Target, a nucleotidyltransferase domain-containing protein from a Bacteroidales bacterium: MNIAIQNLASDLKSRFPEICFAFLFGSSQDGEVREGADIDLAVWLEDPSKRAELIPRIIGVVEAVVPRISCDLTLLNDAGEQLAFEALTGRELFIRDEAMDHYAAWYSLTCREYEDTIAWMKKQLLYRGYEVQWDH

Starting nanobody, numbered sequentially along its chain: DVQLVESGGGVVQPGGSLRLSCVASGYSVSDAWVGWYRQAPGKEREKVAHIDIFGRTNYADSAKGRFTISRDESKNTVYLQMNSLRPEDTAAYYCRAIAPRPDGNYWGQGTLVTVSS

In silico complex, binder last:
């Protein structure tokens, strides 16, 4: 199954003003998702205290837009450094202009934590474009 | 000590092309997320394109197929090649850099682009 990433991004951005920025990561980030597989979505919420209401609603919209898959939602506000880095190296859906200070802080912290890994990945990308090959 | 200086703006006819340059000092553009933004009179500033530290690019729908962001590490410069320009592309264009350091969020002063019919 091939998902329309721009349509997903547009739907999420329009329906959830509470999402500051969002990424796809894992195997779903290029828009090719096998039937029965997960779509890995990462979001930063403006107010994470609303997670109990928002998480099920966000998952419901994604699963309505991309039928026959399940959405695995990561809340970047709570994520450990490894999941943050996986999202950062994933596919950008959107970053709201008004949320760029939150994004900048998150981006800067995550990149500082992974300096050596980023240097290694840049060497691999020099030879293969944007391919990322690393073990978990 | 990080500065971003944009250049390359001007007046151009519809259908024409311009190349904007964002020259950085105090930090390497290949180690930063760099974006081009624009702000038309009476409108909110919007991101047009960005290039991340891995060289991956992203474009606003209004820019796809017409604009290309690129970087040249040897000149510490990020470019925005704008083709097939339209009157609605008329705006002040700004370069923004996000570097992996505390408060590493920088803006340039802007360069004006006018697409006149």

All structures here are predicted, and each effect reflects a computed assessment of the interface rather than a measurement.

## Round 1

Q: What does D31G+I98L, in the binder's CDR1 and CDR3, do to the starting design?

A: The modelled interaction gets weaker, so the starting design remains the current lead. Glycine removes binder Asp31's salt bridge to target Lys122, while leucine reshapes a side chain resting on target Tyr103 and Ala104. The variant cannot be placed reliably, and either substitution could be responsible.

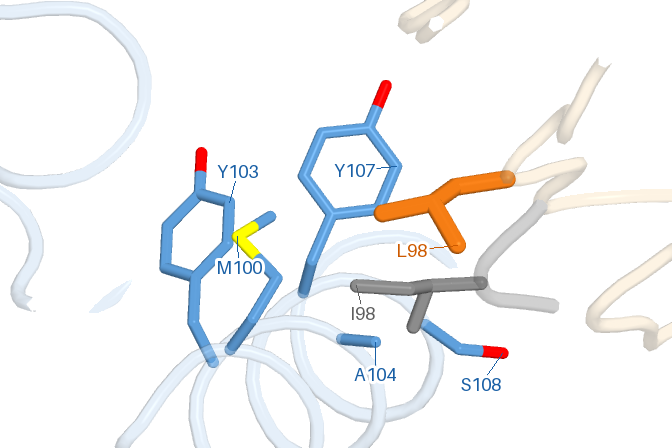
I98L near target Tyr103 and Ala104, with the old side chain gray, the new one orange and target residues blue. Dashes in these pictures mark polar contacts in a single prediction; the text counts only contacts that most of the models share.

## Round 2

Q: How does N58Y+I98V, in CDR2 and CDR3, fare?

A: It brings a predicted gain and becomes the current lead. Binder Asn58 only grazes target Glu92, whereas the larger Tyr58 lies against it and hydrogen-bonds to its backbone. Binder Val98 keeps isoleucine's contacts with target Tyr103 and Ala104 and adds Met100. Both may fit better, but the whole binder also shifts, so neither earns the credit alone.

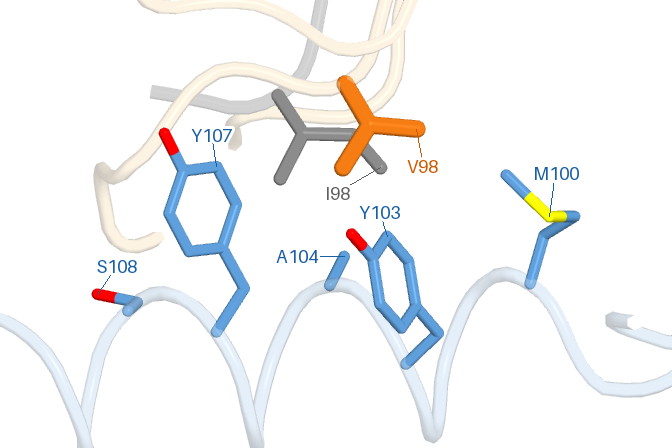
I98V beside target Met100, Tyr103 and Ala104.

## Round 3

Q: What follows from A99T+N105L, both in CDR3?

A: The modelled interaction gets stronger, and both substitutions are carried forward. Binder position 105 trades a hydrogen bond to target Asp101 for contact with target Met100 and Ala104, a nonpolar patch that plausibly suits leucine. Binder position 99 stays marginal, brushing target Ser108 instead of Tyr107. The pose also moves, bringing binder Trp33 and Ile53 back into their earlier contacts with target Tyr107.

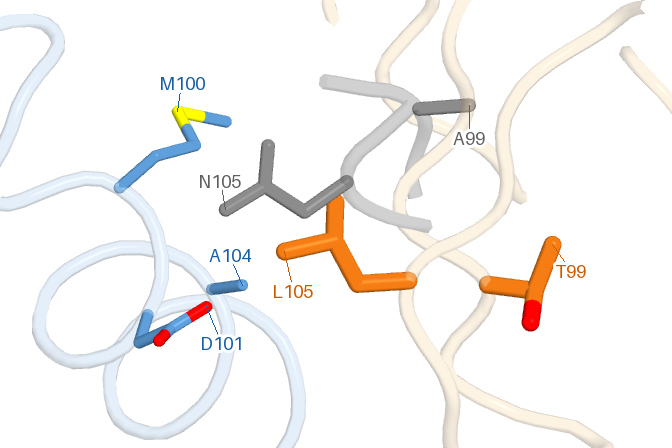
A99T+N105L with target Met100, Asp101 and Ala104.

## Round 4

Q: What is the effect of S30G in CDR1?

A: The prediction is essentially unchanged, and the current lead keeps serine. Binder position 30 makes a backbone hydrogen bond to target Lys122 with either residue, which suggests that its side chain contributes little.

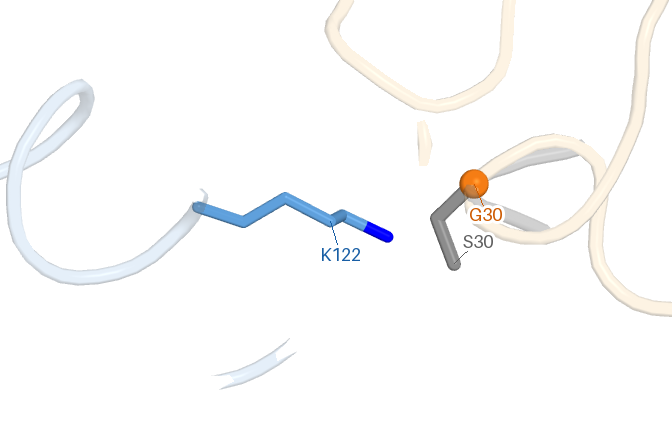
S30G next to target Lys122.

## Round 5

Q: How does the design respond to W33V+F54Y, in CDR1 and CDR2?

A: The predicted loss is large, and the pair is dropped. In the current lead, binder Trp33 covers target Met100, Tyr103 and Tyr107, while binder Phe54 sits among target Phe85, Thr89, Ile118, Met121 and Trp134. Valine is probably too small to replace the indole, and tyrosine brings a hydroxyl to mostly nonpolar surroundings. No dependable structure emerges to support either explanation.

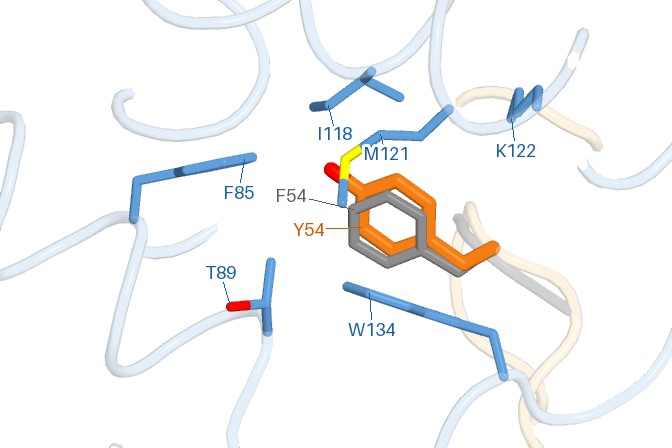
F54Y laid onto the earlier pose, among target Phe85, Ile118, Met121 and Trp134.

## Round 6

Q: What happens with R56T+D103N, in CDR2 and CDR3?

A: The modelled interaction gets much weaker, so the current lead stands. Binder Arg56 hydrogen-bonds to the backbone of target Leu88, Thr89 and Gly90, whereas the short Thr56 finds no lasting contact. Binder Asn103 retains aspartate's hydrogen bond to target Ser108 but, being neutral, loses the salt bridge to target Arg112. Binder Ile53 also loses contacts, and these costs cannot be separated.

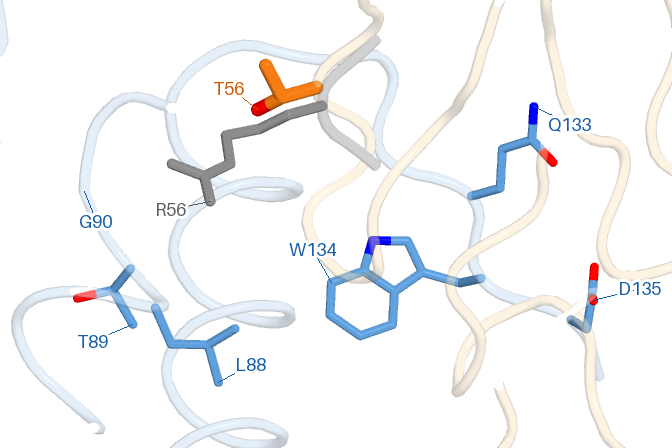
R56T beside target Leu88, Thr89, Gly90 and Trp134.

## Round 7

Q: What does T99I+D103R do in CDR3?

A: It causes a large predicted loss and is discarded. Binder Thr99 hardly meets target Ser108, but binder Asp103 hydrogen-bonds to that serine and pairs with target Arg112. Reversing its charge could turn attraction into repulsion. The variant has no trustworthy pose, however, and isoleucine may contribute too.

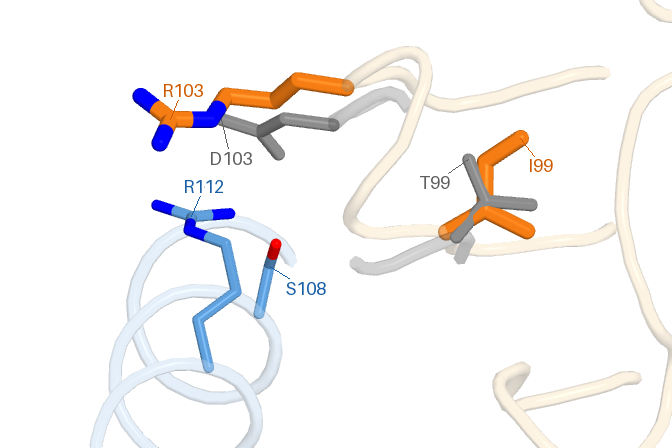
T99I+D103R laid onto the earlier pose, with target Ser108 and Arg112.

## Round 8

Q: How does F54S in CDR2 compare with the current lead?

A: It gives a predicted gain and takes over as the current lead. Binder Ser54 gives up phenylalanine's contacts with target Phe85, Ile118, Met121 and Trp134, and only skims Thr89. The binder repositions: its Asp31 and Trp33 gain backbone hydrogen bonds to target Tyr107, while its Ser30 and Ile53 lose theirs to target Lys122 and Tyr107, respectively. Removing the ring may let the loops settle better, although the contacts alone do not clearly explain the gain.

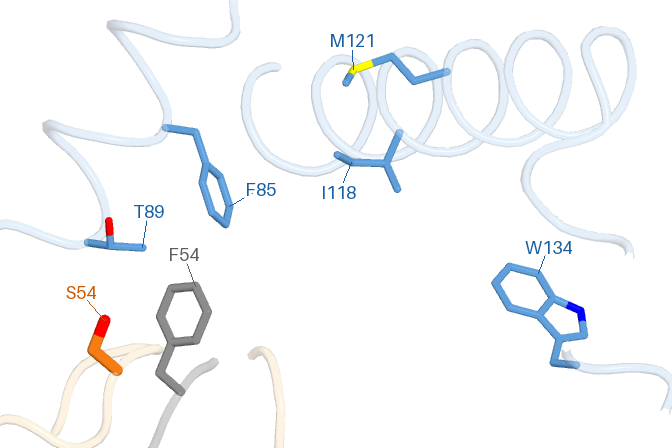
F54S with target Phe85, Thr89, Ile118, Met121 and Trp134.

## Round 9

Q: What comes of D31E+Y58V, in CDR1 and CDR2?

A: The modelled interaction stays about level, and neither substitution is kept. Binder Glu31 preserves the backbone hydrogen bond to target Tyr107 without aspartate's close approach to the like-charged target Glu115. Binder Val58 still touches target Glu92 but loses the bond to its backbone and the contact with target Arg91. New contacts from binder Ala32 and Ile53 may help offset this.

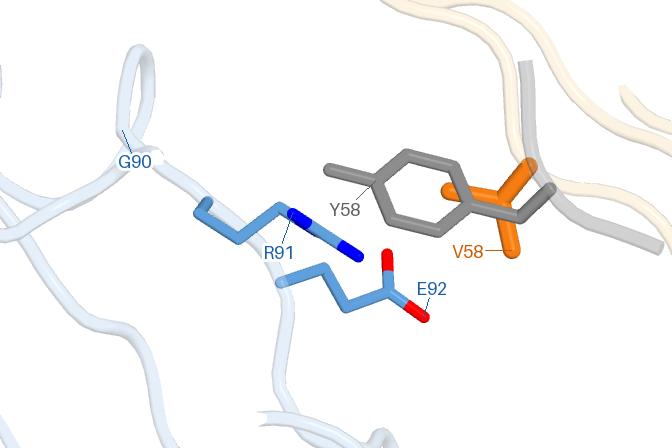
Y58V near target Gly90, Arg91 and Glu92.

## Round 10

Q: What is the result of D52S in CDR2?

A: A large predicted loss follows, so aspartate stays. Binder Asp52 makes only glancing contact with target Gly90, yet the serine variant cannot be positioned with confidence. The contacts do not explain this; aspartate might support the shape of its own loop.

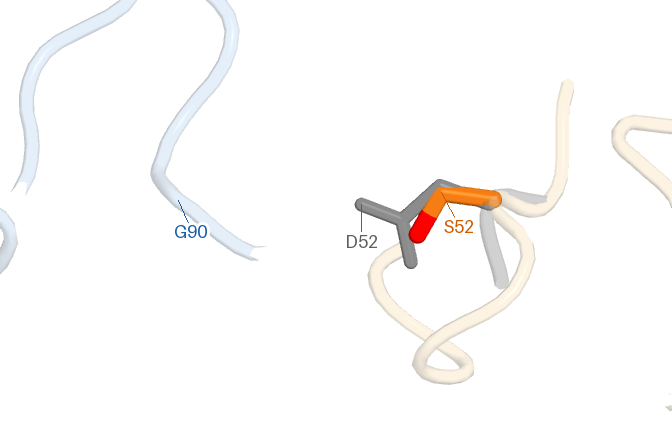
D52S laid onto the earlier pose, beside target Gly90.

## Round 11

Q: How does W33L+P100F, in CDR1 and CDR3, turn out?

A: The modelled interaction becomes far weaker, and the current lead is retained. Binder Trp33 spans target Met100, Tyr103 and Tyr107, and binder Pro100 nestles against target Tyr107, Ser108 and Cys111. Leucine offers less surface than tryptophan, while phenylalanine adds bulk and removes proline's backbone constraint. Either could matter, but the variant's placement is uncertain.

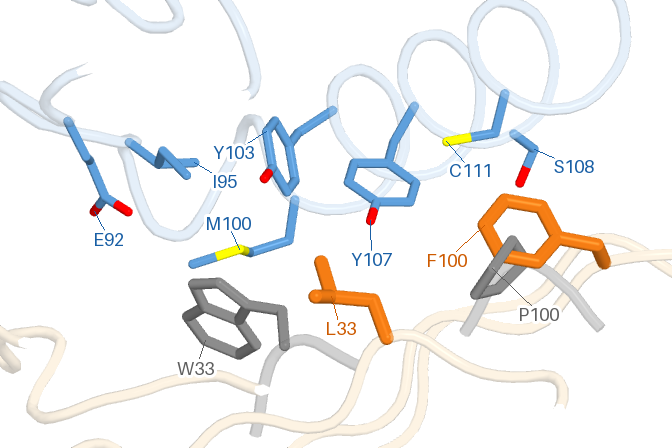
W33L+P100F with target Met100, Tyr103, Tyr107 and Cys111.

## Round 12

Q: What about W33F+L105N, also in CDR1 and CDR3?

A: This is a large predicted loss, and the pair is set aside. Phenylalanine shrinks the ring at binder position 33, and asparagine makes binder position 105 polar again beside target Met100 and Ala104. Both replaced residues touch that methionine, so packing around it may suffer from two sides. No reliable pose is available to check.

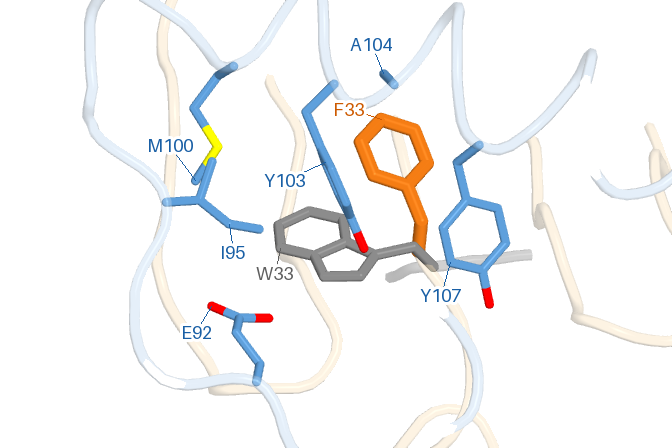
W33F near target Met100, Tyr103 and Tyr107.

## Round 13

Q: What does L105R in CDR3 do on its own?

A: It makes the modelled interaction much weaker, so leucine remains. Binder Leu105 rests on target Met100 and Ala104, and the arginine variant yields no convincing complex. Although the acidic target Asp101 is nearby, this site appears to prefer a nonpolar side chain to a long, charged one, consistent with rounds 3 and 12.

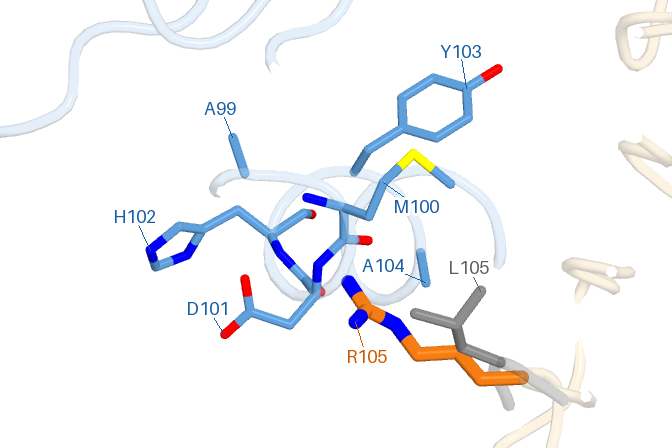
L105R laid onto the earlier pose, with target Met100, Asp101 and Ala104.

## Round 14

Q: How does V98F+T99S in CDR3 affect the design?

A: The outcome is a predicted loss, leaving the current lead in place. Binder Phe98 adds target Tyr103 to valine's contacts with Ala104 and Tyr107. Binder Ser99 loses threonine's backbone hydrogen bond to target Ser108, though binder Asp103 gains a hydrogen bond there. The ring may crowd the site, or serine may loosen the loop.

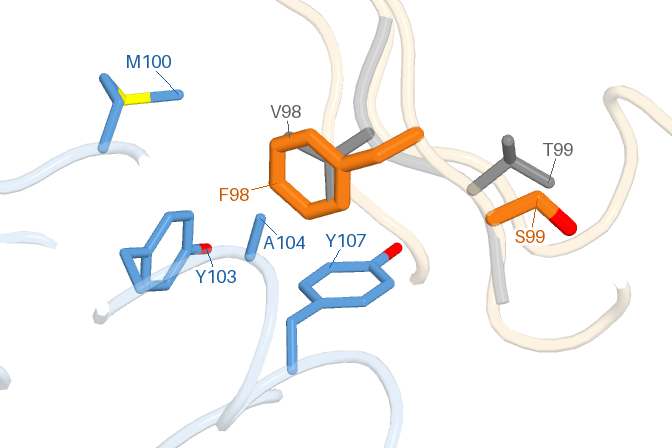
V98F+T99S with target Tyr103, Ala104 and Tyr107.

## Round 15

Q: What changes with V98T in CDR3?

A: The modelled interaction gets weaker, and valine is kept. Binder Thr98 still meets target Ala104 and Tyr107 and adds Tyr103, but binder Trp33 loses both its packing and its backbone hydrogen bond with target Tyr107. Since threonine resembles valine in shape, the likely cost is a hydroxyl in a largely nonpolar site.

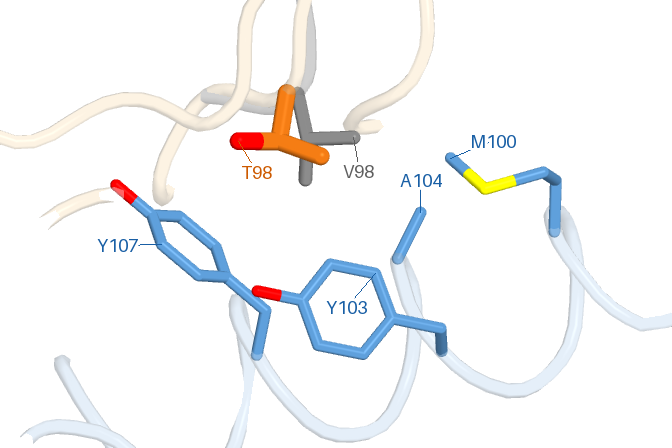
V98T among target Tyr103, Ala104 and Tyr107.

## What the target wants

The best design comes from round 8 and carries F54S+N58Y+I98V+A99T+N105L, a large predicted gain over the start.

Its sequence: DVQLVESGGGVVQPGGSLRLSCVASGYSVSDAWVGWYRQAPGKEREKVAHIDISGRTYYADSAKGRFTISRDESKNTVYLQMNSLRPEDTAAYYCRAVTPRPDGLYWGQGTLVTVSS

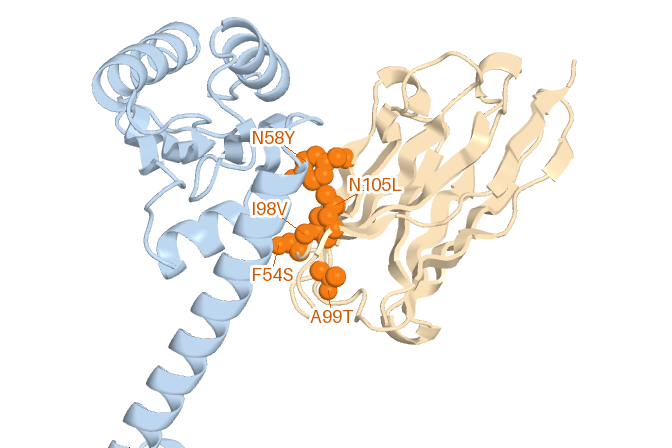
The final complex, with the target pale blue, the binder pale orange and side chains that differ from the start as orange spheres.

The predictions favor nonpolar coverage of the target's helical face at Met100, Tyr103, Ala104 and Tyr107. The binder supplies this with a broad ring at Trp33, a compact hydrophobic side chain at Val98 and an aliphatic one at Leu105, while its Pro100 extends the contact to target Cys111.

Polar contacts surround this patch. Binder Arg56 reaches the backbone of target Thr89 and Gly90, binder His50 and Tyr58 hydrogen-bond to target Glu92, and binder Asp103 and Arg101 form salt bridges with target Arg112 and Glu115, respectively. On the binder, the predictions also favor keeping Asp52 and choosing serine over phenylalanine at 54, while positions 30, 31 and 58 tolerate the substitutions of rounds 4 and 9.

They disfavor threonine at binder position 98, arginine at 105 and serine at 52. Enlarging binder Val98, shrinking Trp33, or replacing Arg56, Pro100 or Asp103 also accompanies predicted losses, though that evidence comes only from paired substitutions.